# Reading a minibinder's interface with a methyltransferase domain

The starting design is a 66-residue minibinder with five strands and a helix, set against a methyltransferase type 11 domain-containing protein from Chloroflexota. Every structure and binding change described here is a computational prediction, not an experimental observation.

Target: MVHALEEIYRVLKPNGMLIDLRPIEENWKAEVVTSTNYQTCGSLTALARGVADDEAANQAVGQVERRGLFIKEREEMFSYFYMWDTPSEMKEFMESEWEEFEKMEDDLYRKVGTAWATSNADANVRVRVHILISLWKKL

Starting design: GILFNEDGNVVLLDDLPRKRGSSHLKVEVKVKKSDGKEEIRVKISQERDSDGKPAPRKTTVEVKFS

The binder's second strand pairs with the target's Met17 to Leu21 through backbone hydrogen bonds. Its helix lies by target Arg22 and Pro23, and its later strands cover target Phe78, Tyr80 and Ile133. Each variant is made from the running best and compared with it. Edited positions are always the binder's.

## The outer strands and the paired strand

What happens when the last residue changes, Ser66 to Arg? Computed binding stays about level, so Ser66 remains. Both residues hydrogen-bond to target Arg74 through the backbone, which presumably leaves the side chain little to contribute.

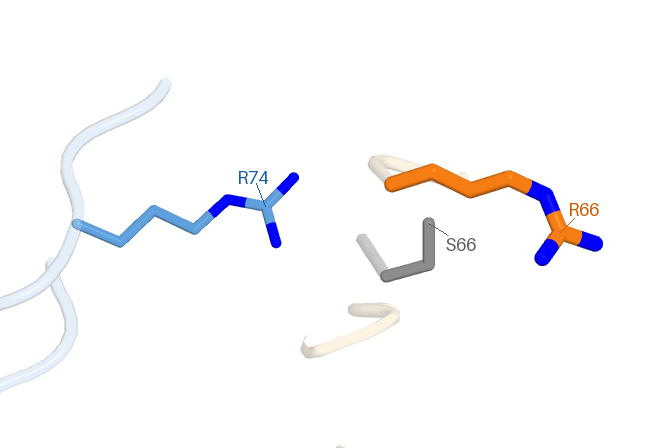
Ser66 to Arg beside target Arg74, with the old side chain gray, the new one orange and target residues blue. Only one of the repeated predictions is pictured each time, with dashes for its possible hydrogen bonds; the text follows the consensus of the predictions, so the two can differ.

What about Glu39 to Gln in the fourth strand with Lys64 to Thr in the fifth? Computed binding goes up, and this variant becomes the running best. Neither old residue had a steady target contact; Gln39 only grazes target Arg74, and Thr64 has none either. Elsewhere, binder Val29 gains target Ile19 and Ile133, and binder Val31 gains target Met17, while some other contacts lapse. The benefit may be indirect, and neither edit can be credited alone.

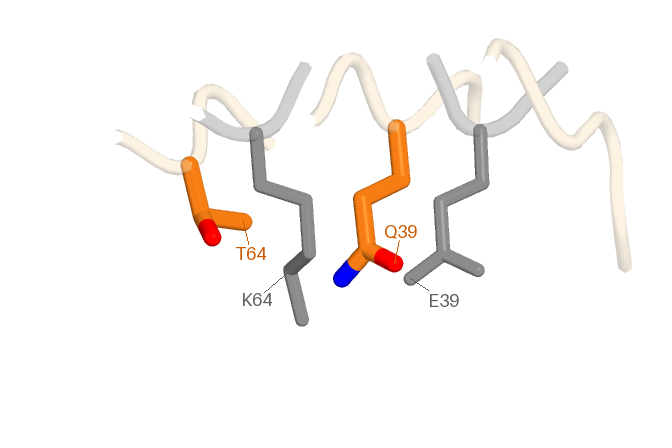
Glu39 to Gln and Lys64 to Thr, with no target residue near enough to draw.

How does Asp14 to Ser fare at the end of the paired strand? It is predicted to diminish binding. Aspartate only brushed target Leu21, whereas serine packs on it and hydrogen-bonds to its backbone. However, binder Asp15 loses its own backbone bond to that leucine, so the new contact may come at the expense of the strand pairing.

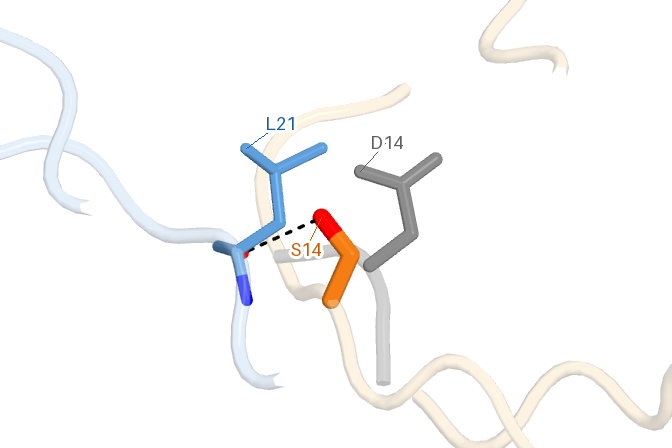
Asp14 to Ser beside target Leu21.

What follows from Phe4 to Ala together with Asp15 to Arg? Computed binding goes down. Arg15, at the start of the helix, keeps the old contacts and adds a salt bridge to target Asp20. Ala4, in the first strand, loses the ring's packing on target Val11 and Leu12. Uncovering that hydrophobic patch plausibly costs more than the salt bridge returns.

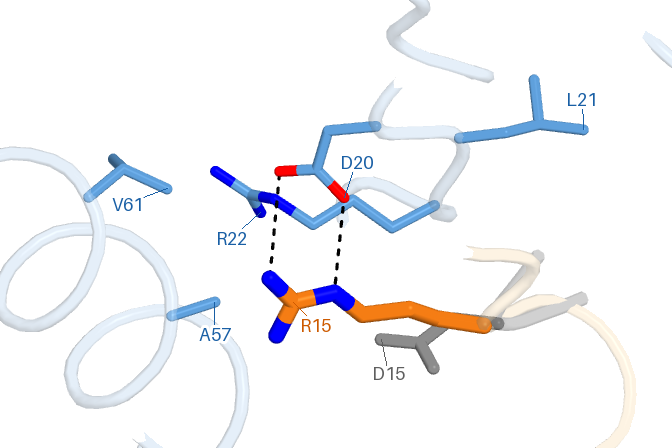
Asp15 to Arg among target Asp20, Leu21, Arg22, Ala57 and Val61.

And Phe4 to Trp, Asp14 to Glu, Ser23 to Val and Phe65 to Leu? The set is predicted to diminish binding sharply. Glu14 now packs on target Leu21 and Val23 on target Phe93, but Trp4 hardly reaches target Val11, and Leu65 trades target Phe78 for Ile133. Losing two well-seated phenylalanines is a possible cause, though no edit is isolated.

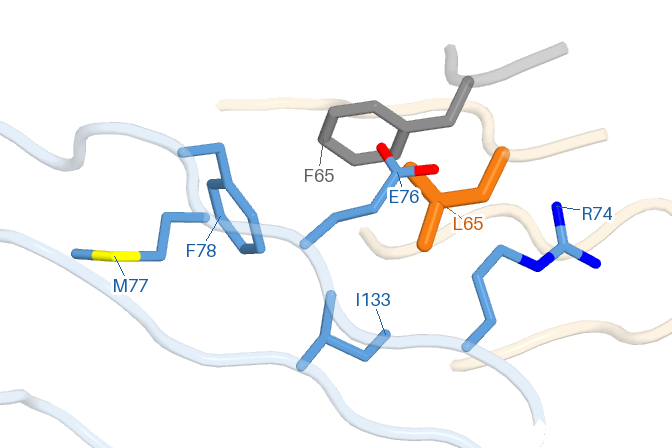
Phe65 to Leu near target Arg74, Glu76, Met77, Phe78 and Ile133.

## The helix and its surroundings

What does Arg20 to Leu do in the helix? It is predicted to boost binding and is carried forward. Arginine only skimmed target Glu97 and Phe101. Leucine packs against target Pro23, Trp28 and Tyr82, and its backbone hydrogen-bonds to target Trp98. This ring-lined pocket seems to suit a nonpolar side chain, which can shed water more cheaply than a charged one.

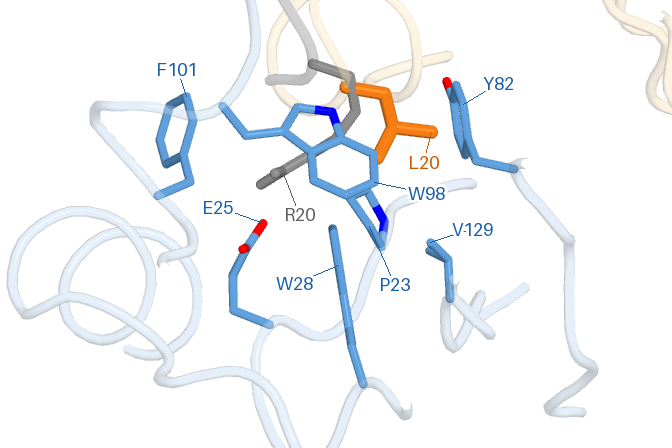
Arg20 to Leu among target Pro23, Glu25, Trp28, Tyr82, Trp98, Phe101 and Val129.

What comes of Val10 to Leu, Asp14 to Met, Leu16 to Phe and Pro54 to Gly? Computed binding goes down. Leu10 adds target Met17, Met14 packs on target Leu21, and Gly54 makes a backbone bond to target Trp84. Yet Phe16 loses target Ile131, binder Arg18 loses its salt bridge to target Asp53, and binder Leu20 its bond to target Trp98. The bulkier residues may be nudging the helix out of place.

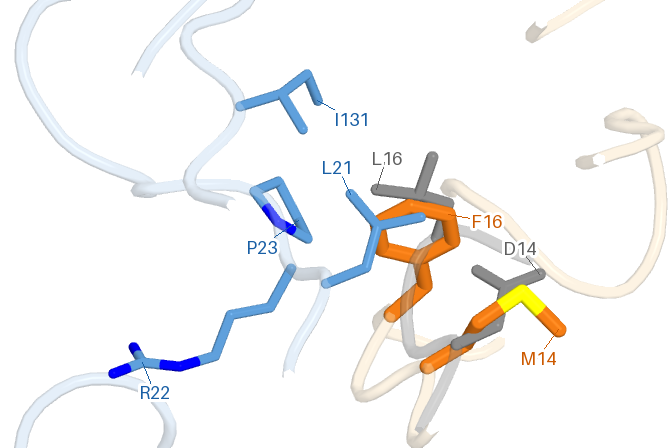
Leu16 to Phe and Asp14 to Met near target Leu21, Arg22, Pro23 and Ile131.

How does the fourth strand respond to Ile40 to Leu? Computed binding hardly moves, and Ile40 stays. The side chain keeps target Leu135 and exchanges target Arg74 for Ile133, apparently an even trade between similar hydrophobic residues.

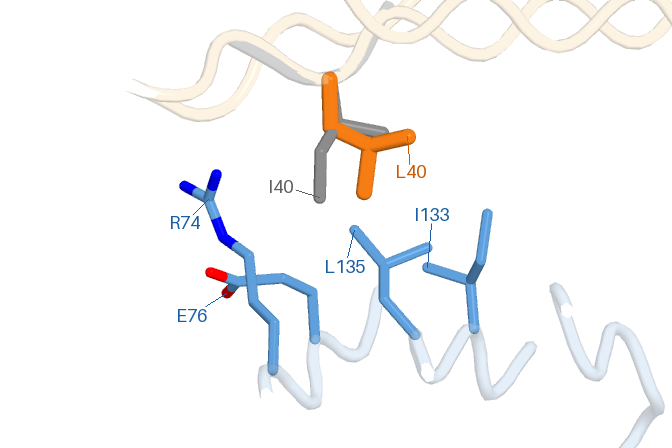
Ile40 to Leu near target Arg74, Glu76, Ile133 and Leu135.

Back in the helix, what does Leu20 to Trp bring? Computed binding goes down. Tryptophan retains leucine's packing partners and reaches target Val129 and Ile131 as well. But the backbone bond to target Trp98 disappears, and binder Lys19 no longer packs on target Glu25. Fitting the large ring may shift the helix, so more contact need not mean a better fit.

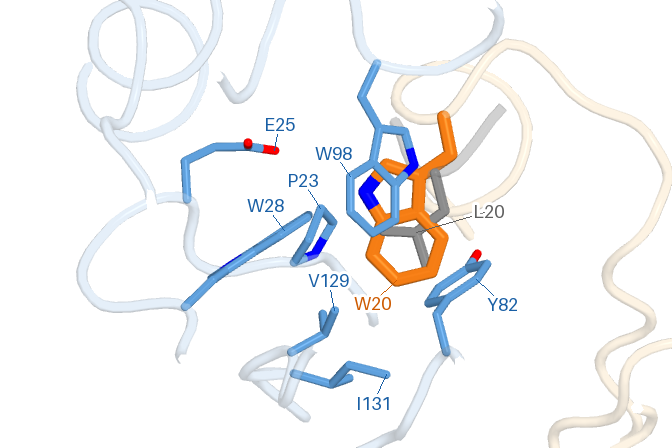
Leu20 to Trp among target Pro23, Glu25, Trp28, Tyr82, Trp98, Val129 and Ile131.

What of Lys19 to Met with Pro54 to Asn? The pair is predicted to diminish binding. In the loop, Asn54 gains hydrogen bonds to target Trp84 and Glu92, where proline had almost no contact. Met19 still packs on target Pro23 and Glu25, but gives up target Phe101 and lysine's salt bridges to target Glu25 and Asp54. Removing a positive charge beside these acids is the likelier cost.

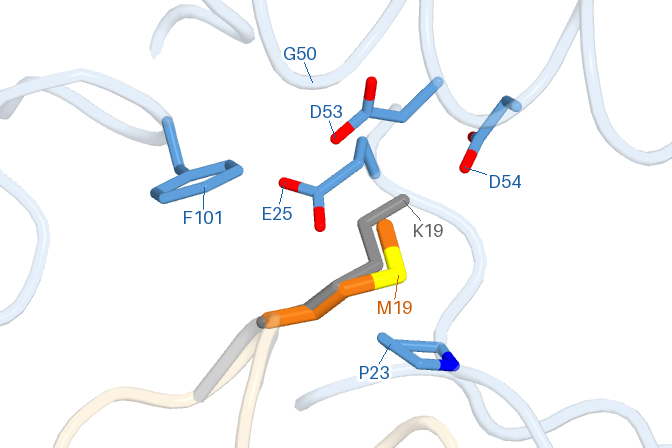
Lys19 to Met near target Pro23, Glu25, Gly50, Asp53, Asp54 and Phe101.

## Across the sheet and the helix

What is the effect of Asp14 to Gly with Ile44 to Pro? Computed binding goes down steeply, and the variant cannot be placed on the target with confidence. Ile44 had packed on target Phe78 and Tyr80. Proline lacks the backbone NH a strand uses for pairing, and glycine adds flexibility, so either could unsettle the fold.

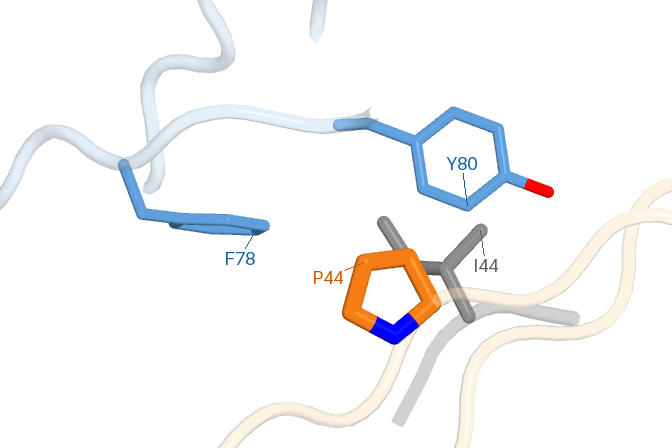
Ile44 to Pro near target Phe78 and Tyr80, with the variant laid onto the earlier design's pose.

How does Leu20 to Phe compare? This edit is predicted to diminish binding. The ring adds target Val129 to leucine's packing partners, but the backbone bond to target Trp98 goes, and binder Leu16 loses target Ile131. As with tryptophan, the extra bulk seems awkward with these neighbours.

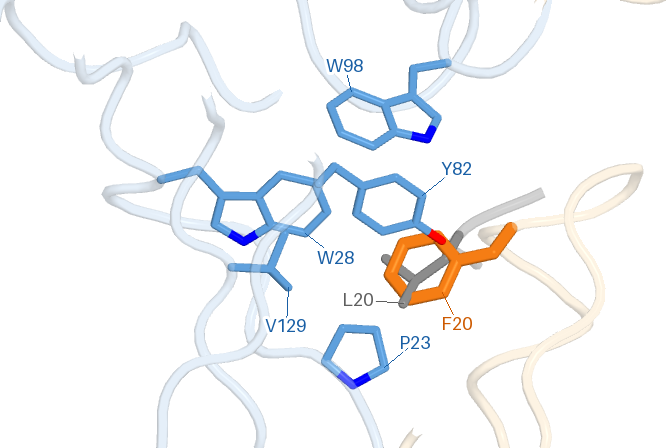
Leu20 to Phe among target Pro23, Trp28, Tyr82, Trp98 and Val129.

What does the fifth strand make of Val61 to Ser? Computed binding goes down. Serine still touches target Tyr80, but offers it less nonpolar surface and favors a strand less than valine does. Contacts also rearrange along the neighbouring strands, which suggests that valine helps seat the sheet.

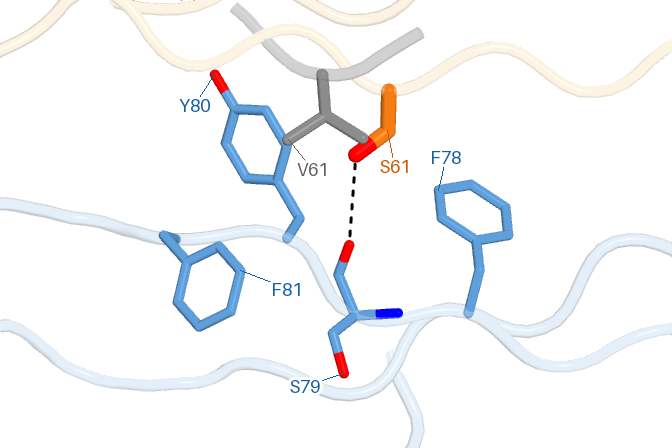
Val61 to Ser beside target Phe78, Ser79, Tyr80 and Phe81.

Where do Lys19 to Tyr and Val63 to Tyr lead? Together they are predicted to diminish binding. Tyr63 keeps target Phe78 and adds a hydrogen bond to target Glu76. Tyr19 hydrogen-bonds to target Asp53 but forfeits both salt bridges, and binder Val10 and Val29 lose target Ile19. The missing charge again looks costly, though the larger residue at 63 may share the blame.

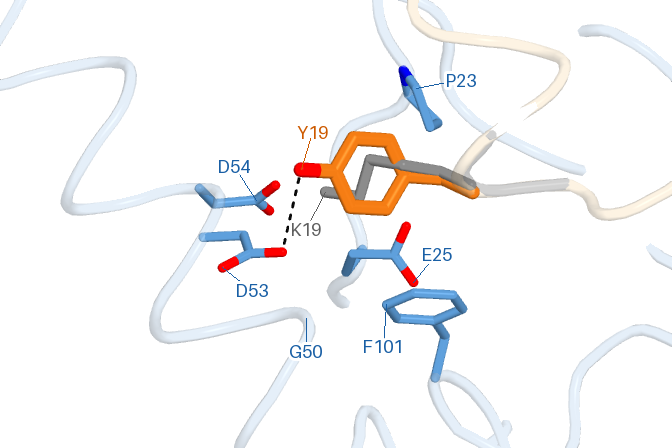
Lys19 to Tyr near target Pro23, Glu25, Gly50, Asp53, Asp54 and Phe101.

What results from Asn9 to Phe, Asp15 to Asn, Val29 to Ile and Phe65 to Leu? Computed binding goes down a long way. Phe9 packs on target Met17 and Ile19, but positions 9 and 15 both lose their backbone bonds to the target strand. Binder Gly8 now pairs with target Met17 instead of Lys13, suggesting that the strand has slipped. Ile29 also loses target Ile133, and Leu65 loses target Phe78.

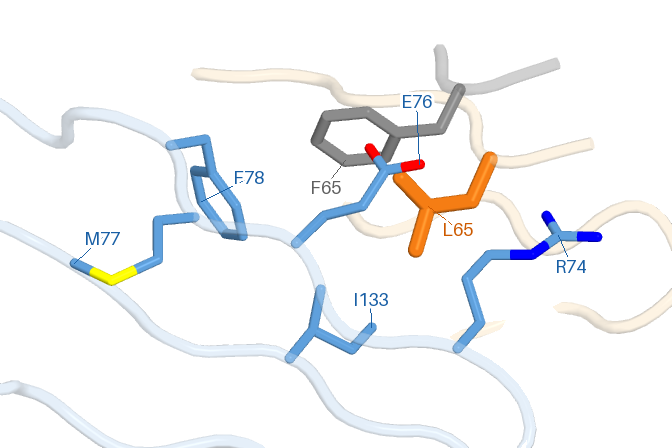
Phe65 to Leu near target Arg74, Glu76, Met77, Phe78 and Ile133.

What about Lys19 to Arg, Leu20 to Phe, Pro54 to Ser and Ala55 to Ser? The combination is predicted to boost binding and becomes the running best. Arg19 keeps the salt bridge to target Glu25, loses the one to target Asp54, and adds packing on target Trp98. Phe20 sits against target Pro23, Trp28, Tyr82 and Val129, while the two new loop serines make little or no contact. Binder Ser22 and Ser23 gain hydrogen bonds to target Glu97 and Tyr82, respectively.

Since Phe20 alone lowered computed binding, the gain depends on its companions. Arg19 may help reseat the helix, but no variant separates its effect from that of the loop edits.

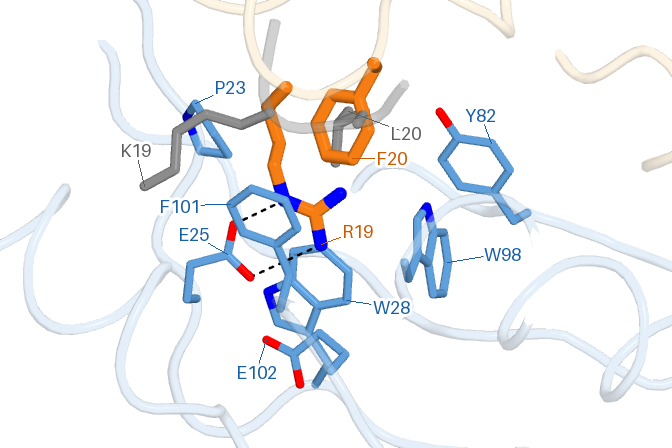
Lys19 to Arg and Leu20 to Phe among target Pro23, Glu25, Trp28, Tyr82, Trp98, Phe101 and Glu102.

## The middle of the paired strand

What happens with Leu12 to Arg? Computed binding goes down sharply. Leucine packed on target Ile19. Arginine instead forms a salt bridge with target Asp20, near the like charge of target Arg22, and takes on the backbone bonds to target Ile19 and Leu21 that binder Leu13 made. Binder Gly8 and Asn9 lose their backbone pairing. The strand appears to slip out of register, perhaps to keep the charge off a hydrophobic surface.

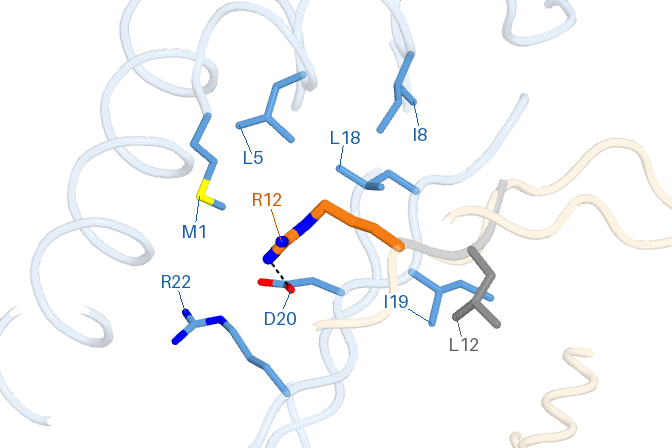
Leu12 to Arg near target Met1, Leu5, Ile8, Leu18, Ile19, Asp20 and Arg22.

How about Leu12 to His, Leu16 to Tyr, Leu25 to Arg and Thr59 to Phe? These are predicted to diminish binding greatly. His12 loses target Ile19, Tyr16 loses target Leu21 and Arg22, and Arg25 loses target Tyr80. Phe59 adds packing on target Met83 but drops the backbone bond to target Tyr80. Replacing three packed leucines with more polar residues probably outweighs that one gain.

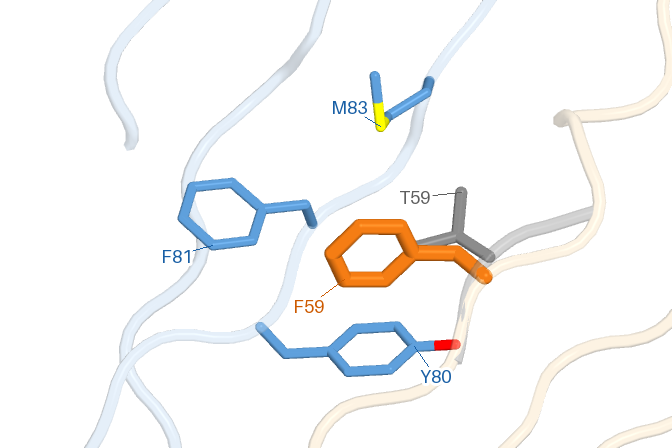
Thr59 to Phe beside target Tyr80, Phe81 and Met83.

And Leu12 to Met, Asp15 to Phe, Arg18 to Lys and Phe20 to Ile? Again computed binding goes down by a wide margin. Met12 only grazes its target partners, Phe15 gains target Met1 but loses the backbone bond to target Leu21, and Lys18 misses the salt bridge to target Asp53. Ile20 makes backbone bonds to target Tyr82 and Trp98 but packs only on target Trp28. Strand and helix both seem to loosen, with no single edit clearly responsible.

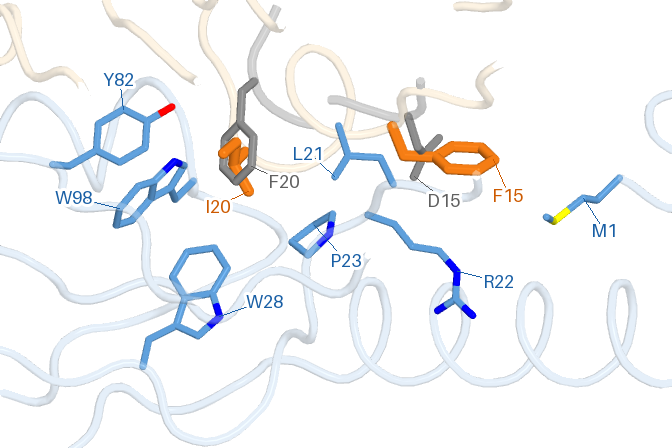
Phe20 to Ile and Asp15 to Phe near target Met1, Leu21, Arg22, Pro23, Trp28, Tyr82 and Trp98.

## What the target asks of a binder

The overall best design carries Lys19 to Arg, Arg20 to Phe, Glu39 to Gln, Pro54 to Ser, Ala55 to Ser and Lys64 to Thr. Its computed binding is far above that of the start, and its interface is modelled with confidence.

Final design: GILFNEDGNVVLLDDLPRRFGSSHLKVEVKVKKSDGKEQIRVKISQERDSDGKSSPRKTTVEVTFS

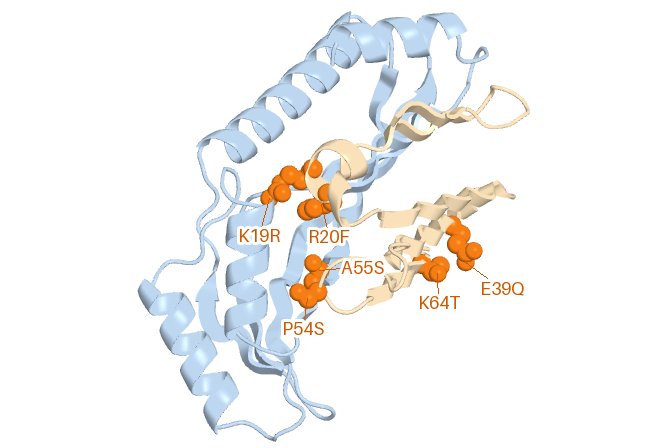
The final complex, with the target pale blue, the binder pale orange and side chains that differ from the start as orange spheres.

The predictions favor a binder strand paired in register with target Met17 to Leu21, with Leu12 against target Ile19. They favor keeping binder Phe4, Leu16, Ile44, Val61 and Phe65 on their hydrophobic patches, although only Val61 was tested alone. Position 40 accepts isoleucine or leucine, and position 66 serine or arginine.

On the helix, they favor a positive residue at 19 beside target Glu25, and a nonpolar one at 20 against target Pro23, Trp28 and Tyr82. Leucine works there as a single edit, while phenylalanine is favored only with accompanying changes.

They argue against charge at 12, tryptophan at 20 and serine at 61, and suggest caution with proline or glycine in the strands. Above all, they disfavor new side-chain contacts bought at the cost of the backbone pairing.